# Side-chain swaps in a minibinder against an AbiEii/AbiGii family protein

The target is a nucleotidyl transferase AbiEii/AbiGii toxin family protein from Thermodesulfobacterium geofontis, and the binder is an 86-residue minibinder. All structures and outcomes here come from prediction, not experiment.

Target sequence: MDEISNFWEILKQIFEEFNNKKVSYCIVGGIALNLYGIVRRTLDVDLFIKPESENLKKIIESLKKIFKDQELEKLKPSDFYTYSVIRYGTPQGFYVDLITKFGEAINWETVENAIEWINLEENLRVPVASIDLLIKMKENASLFREKDKVDLFYLKKLKELKNKGFNK

Starting design: NIYADAQNFVLDPEDGDKVLVILLFYDDDGEIIGKEKIYFIIKDGMEDLYYELFEIRQEIRFASPKELKKALKKLYKFVERIRKKN

The starting design meets the target with three strands and a helix. On the strands, binder F9, L11, L20 and I22 cover a hydrophobic patch formed by target I4, F7, W8, I31 and L35. Nearby, binder D12 and D17 make salt bridges with target R41. The binder's helix lies across target Y36 through V39 and reaches target Y154, L158 and L161.

Each variant is compared with the baseline, the best design so far.

## E to S at position 55 and Q to R at position 58

With these two helix swaps introduced, predicted affinity falls. In the baseline, binder E55 only grazes target K157, while Q58 hydrogen bonds to the backbone of target Y36 and rests against L158 and L161. The variant has no reliable modelled pose. A longer, charged arginine may fit poorly beside those leucines, but the two swaps cannot be separated.

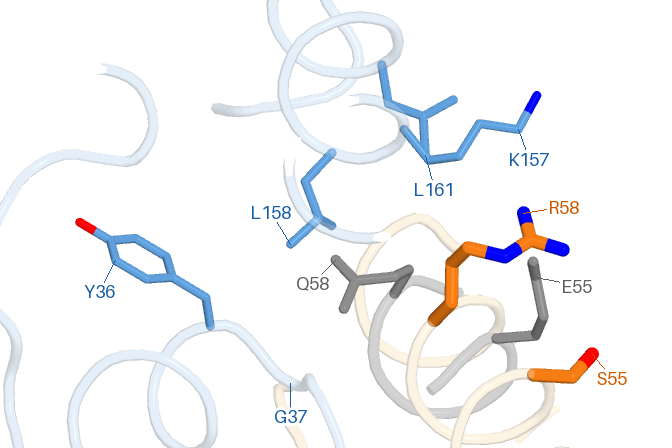
Q to R at position 58 and E to S at position 55 near target Y36, K157, L158 and L161, with old side chains gray, new ones orange and target residues blue. Dashes in these pictures mark polar contacts in a single prediction; a bond that most other predictions lack is treated as absent in the text.

## Q to R at position 7 and E to A at position 55

Binding is evaluated for this pair, and the prediction is that it suffers. Binder Q7, on the first strand, touches target L35 and hydrogen bonds to the backbone of N119. Again the model cannot place the variant with confidence. A charge next to target L35 is a plausible cost, although the alanine may also contribute.

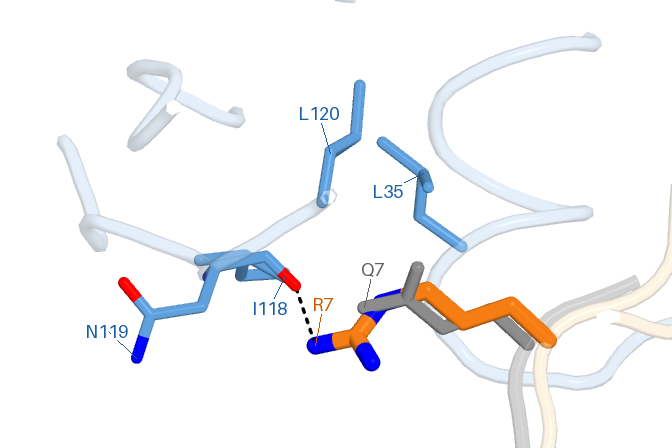
Q to R at position 7, with target L35, I118, N119 and L120.

## Q to M at position 7

Per the model, methionine at position 7 probably boosts affinity by a large margin. The hydrogen bond to target N119 goes, but M7 lies against both L35 and L120 of the target. Its neighbors adjust: binder N8 gains a hydrogen bond to the target's G37 backbone, while binder V10 loses one to target N34.

A flexible, nonpolar chain apparently suits the space between two leucines better than an amide does. M7 joins the baseline.

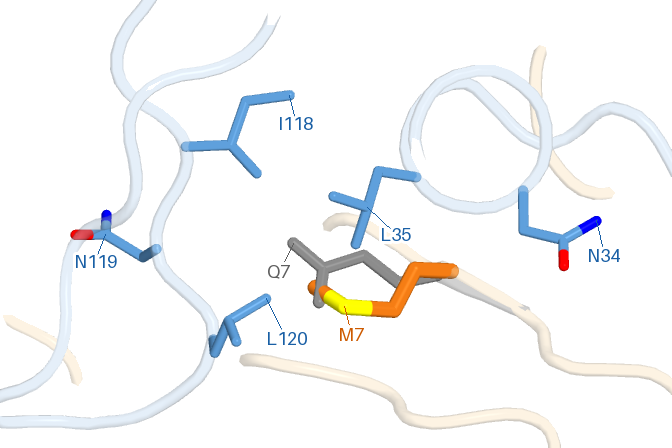
Q to M at position 7, with target N34, L35, I118, N119 and L120.

## K to Q at position 18

This second-strand swap yields a much tighter predicted binder. Binder K18 forms a salt bridge with target E3 and touches I4. Q18 lies against both residues and hydrogen bonds to their backbone.

These target residues sit at the start of a helix, where backbone groups often lack partners. Satisfying them with a neutral amide may be worth more than an exposed salt bridge, which competes with water. Q18 is carried forward.

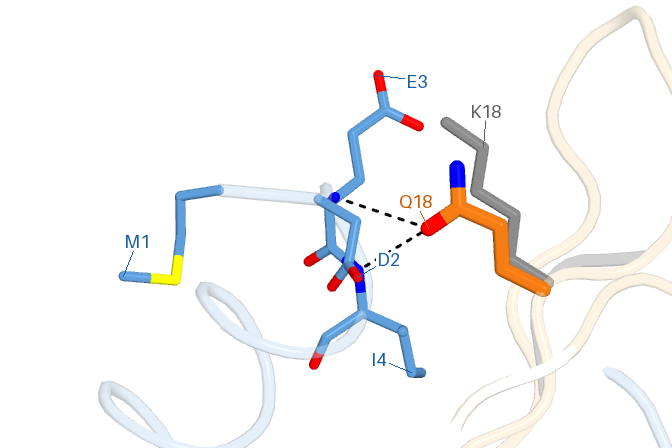
K to Q at position 18, with target M1, D2, E3 and I4.

## Q to P at position 18

For proline at this position, the predicted affinity is compromised. The hydrogen bonds from binder Q18 to target E3 and I4 disappear, and P18 only brushes I4. Proline has no polar side-chain group to replace them and tends to disturb strands, so either effect could account for the loss. Q18 stays.

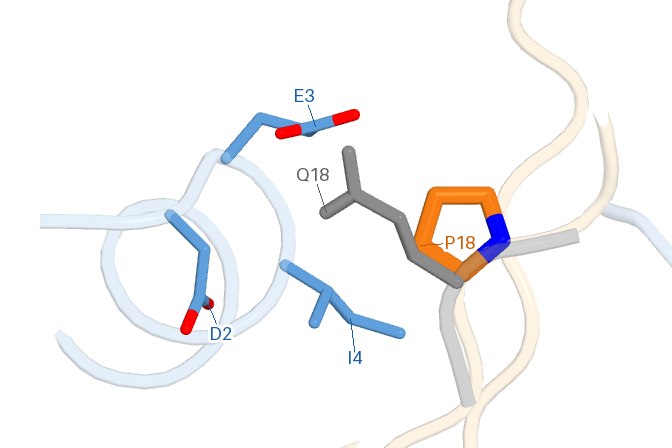
Q to P at position 18, beside target D2, E3 and I4.

## F to Y at position 9 and L to F at position 53

With both swaps in place, computed affinity falls sharply. Binder F9 sits among target I4, W8, L11, I31, N34 and L35, whereas Y9 keeps only W8, L11 and L35. On the binder's helix, F53 touches target V39 just as L53 does. The visible damage is around position 9, but this pair alone cannot apportion the loss.

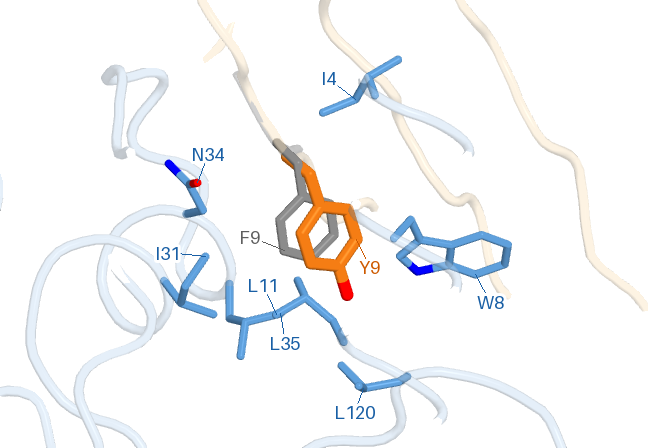
F to Y at position 9, among target I4, W8, L11, I31, N34, L35 and L120.

## F to Y at position 9 alone

Evaluated by itself, the tyrosine hurts predicted binding, though less than the pair does. Binder Y9 touches target I4, W8, N34 and L35 but loses L11 and I31. The likely reason is that a hydroxyl needs room and a hydrogen-bond partner, and this nonpolar pocket offers little of either.

The comparison suggests that F53 adds a cost of its own, which its unchanged contact does not explain. The baseline keeps F9 and L53.

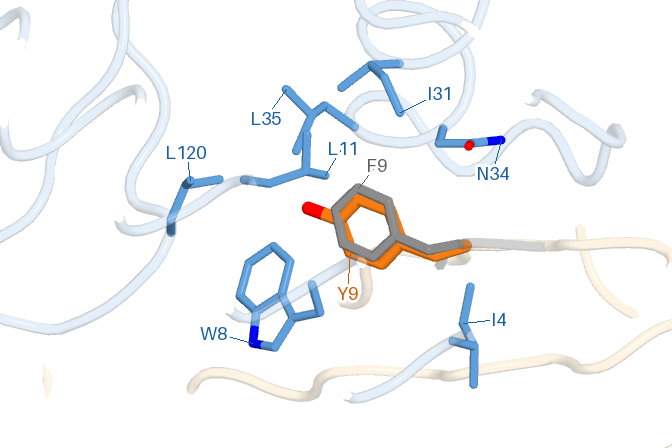
F to Y at position 9 as a single swap, among target I4, W8, L11, I31, N34, L35 and L120.

## Q to W at position 18 and L to W at position 24

According to the model, these two tryptophans probably lower affinity a great deal. Binder W18 touches target M1 and I4 but lacks the glutamine's hydrogen bonds. Further along the strand, W24 contacts target L120 and E121, where L24 touches N119.

Binder Y26 also loses its hydrogen bond to target N119, and binder K35 comes close to the like-charged target K12. The bulky rings may shift how the sheet sits, though neither can be singled out.

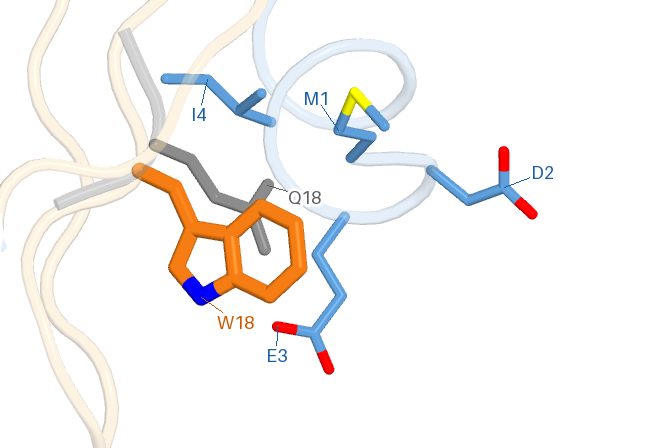
Q to W at position 18, with target M1, D2, E3 and I4.

## R to Y at position 57

Applied to the binder's helix, this swap yields a far looser predicted binder. Binder R57 lies over target Y36 and G37 and hydrogen bonds to the Y36 backbone. With tyrosine, no dependable pose emerges. Because glycine has no side chain, the binder comes close to the target's backbone here, and a rigid ring may be hard to accommodate.

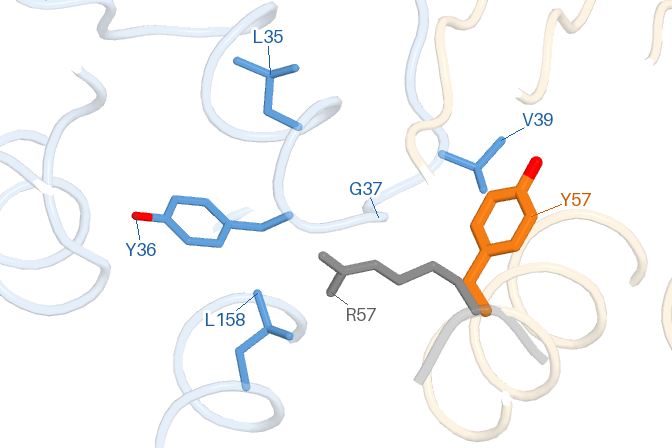
R to Y at position 57, with the variant laid onto the earlier design's pose near target L35, Y36, G37, V39 and L158.

## L to Y at position 24 and Y to M at position 26

For these second-strand swaps, modelled affinity is severely compromised. In the baseline, binder L24 rests on target N119 and Y26 hydrogen bonds to it. Y24 makes only glancing contact, M26 makes none that lasts, and binder K35 again approaches target K12.

Both variants with a large ring at position 24 lose the bond from position 26 to target N119. That hints that this edge matters, but each includes a second swap.

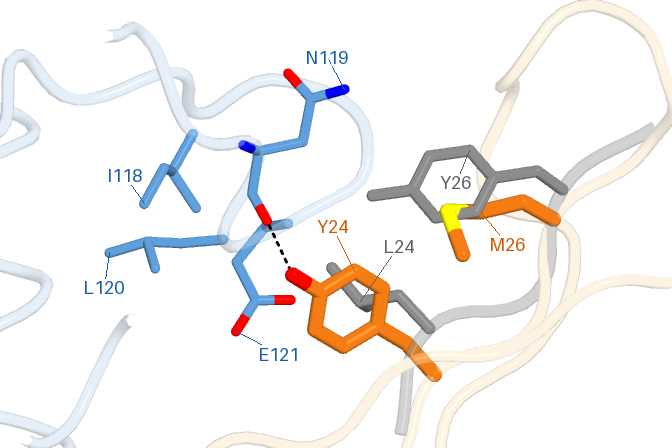
L to Y at position 24 and Y to M at position 26, with target I118, N119, L120 and E121.

## M to A at position 7

With alanine introduced, predicted affinity drops. Binder A7 still touches target L35 but no longer reaches L120. Being nonpolar is apparently not enough: the side chain also needs the length to span both leucines. M7 remains.

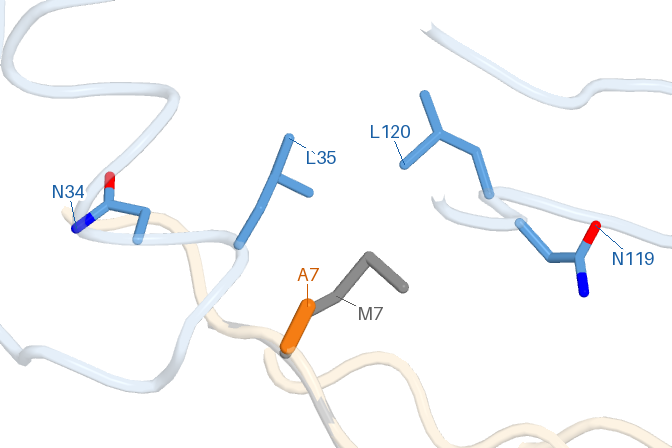
M to A at position 7, with target N34, L35, N119 and L120.

## N to Y at position 8 and E to Q at position 55

When binding is computed for this pair, it is neither helped nor hurt. Binder N8 hydrogen bonds to the backbone of target G37 and touches V39. Y8 lies against both and makes a backbone-to-backbone bond with target N34. Binder Q55 loses the faint contact with target K157, and binder Y50 gains a hydrogen bond to target R41.

The gains and losses may simply balance. Neither swap is kept.

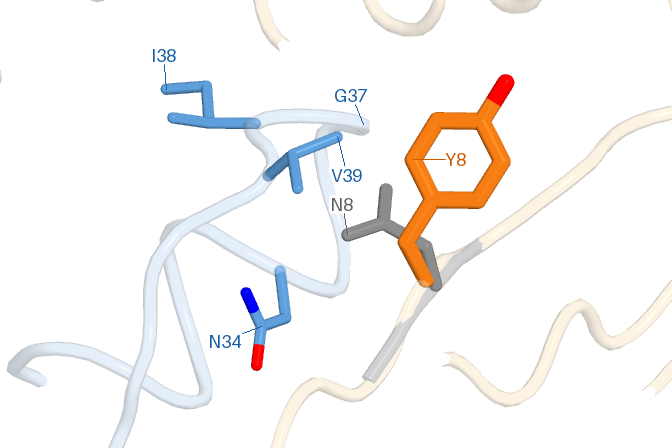
N to Y at position 8, with target N34, G37, I38 and V39.

## Y to F at position 39 and R to L at position 57

Per the model, this combination probably raises affinity. On the third strand, binder F39 touches target D2 and I4, as Y39 does. L57 gives up the arginine's contacts with target Y36 but stays against G37. New hydrogen bonds form from binder N8 to target N34 and from binder Q58 to the target's G37 backbone.

Leucine, smaller than arginine or tyrosine, may let the helix settle closer. Neither swap is tested alone, so the credit belongs to the pair, and both enter the baseline.

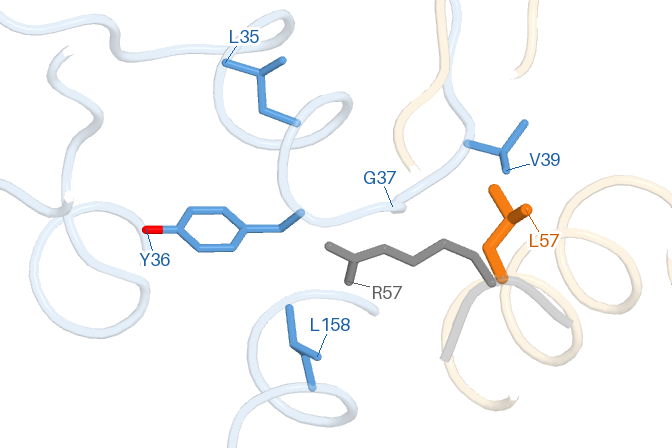
R to L at position 57, with target L35, Y36, G37, V39 and L158.

## E to Q at position 47

This helix swap yields a binder predicted to be about equivalent to the baseline. Binder E47 only skims target V150 and Y154, while Q47 hydrogen bonds to Y154. A bond at the rim probably just replaces one to water, so it gains little. E47 stays.

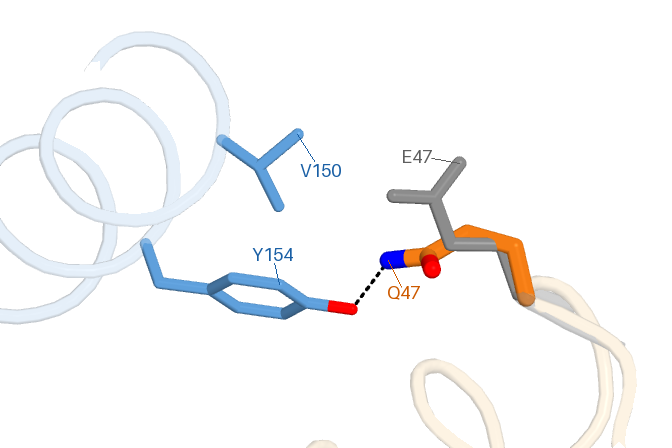
E to Q at position 47, with target V150 and Y154.

## L to M at position 20

For this second-strand swap, computed affinity is essentially unaltered. Binder M20 keeps the leucine's contacts with target I4 and W8 and adds S5. Two nonpolar chains of similar size seem to cover this surface equally well, and L20 is retained.

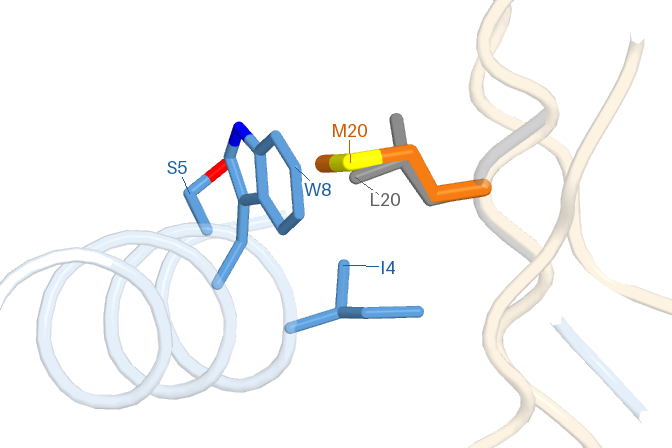
L to M at position 20, with target I4, S5 and W8.

## D to N at position 12

With asparagine in this binder loop, predicted affinity holds roughly steady. Binder N12 still lies against target R41 but cannot form the aspartate's salt bridge. Binder D17 also pairs with that arginine in the baseline, which may make the charge at position 12 dispensable. D12 is kept.

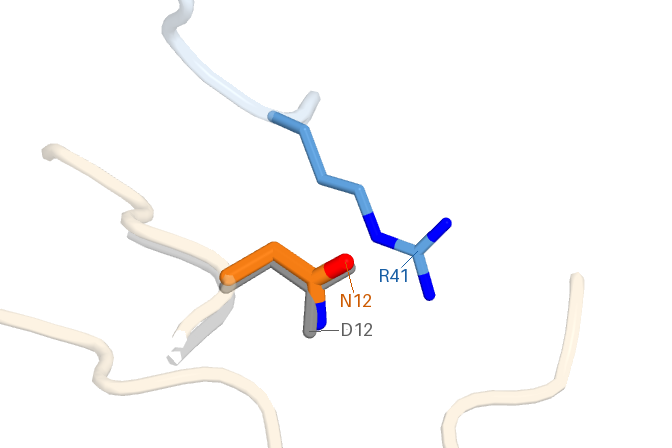
D to N at position 12, beside target R41.

## The resulting design and what the target wants

The best design overall carries Q to M at position 7, K to Q at position 18, Y to F at position 39 and R to L at position 57. It is predicted to bind far better than the starting design, and its interface is modelled with confidence.

Final design: NIYADAMNFVLDPEDGDQVLVILLFYDDDGEIIGKEKIFFIIKDGMEDLYYELFEILQEIRFASPKELKKALKKLYKFVERIRKKN

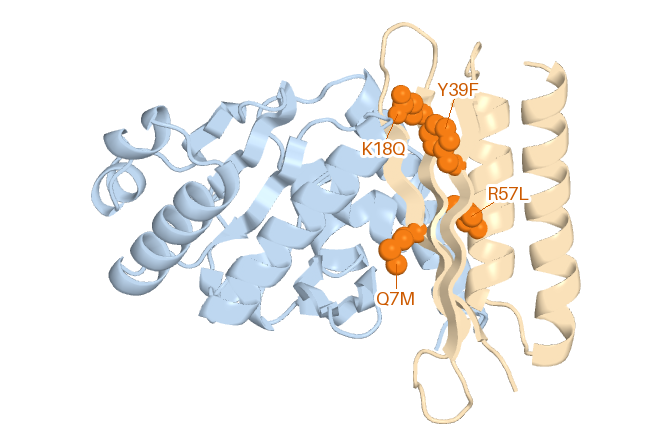
The whole final complex, with the target pale blue, the binder pale orange and side chains that differ from the start as orange spheres.

The predictions favor nonpolar side chains that fit the target's hydrophobic patch. Binder position 9 prefers phenylalanine to tyrosine among target W8, L11, I31 and L35. Position 7 does best with methionine, which spans target L35 and L120, while position 20 accepts leucine or methionine over target I4 and W8. Leucine at position 57, against target G37, is favored together with phenylalanine at position 39.

Among polar contacts, the clearest preference is for glutamine at binder position 18, bonded to the backbone of target E3 and I4. The best design also keeps binder Q58 bonded to the backbone of target Y36 and G37, and binder L24 and Y26 at target N119, though these are only tested in paired swaps. The charges at binder positions 12 and 47 each appear optional.

The predictions argue against a hydroxyl at binder position 9, a short side chain at 7, proline at 18 and tyrosine at 57. Less certainly, they disfavor arginine at 7 or 58 and large rings at 18, 24 or 53.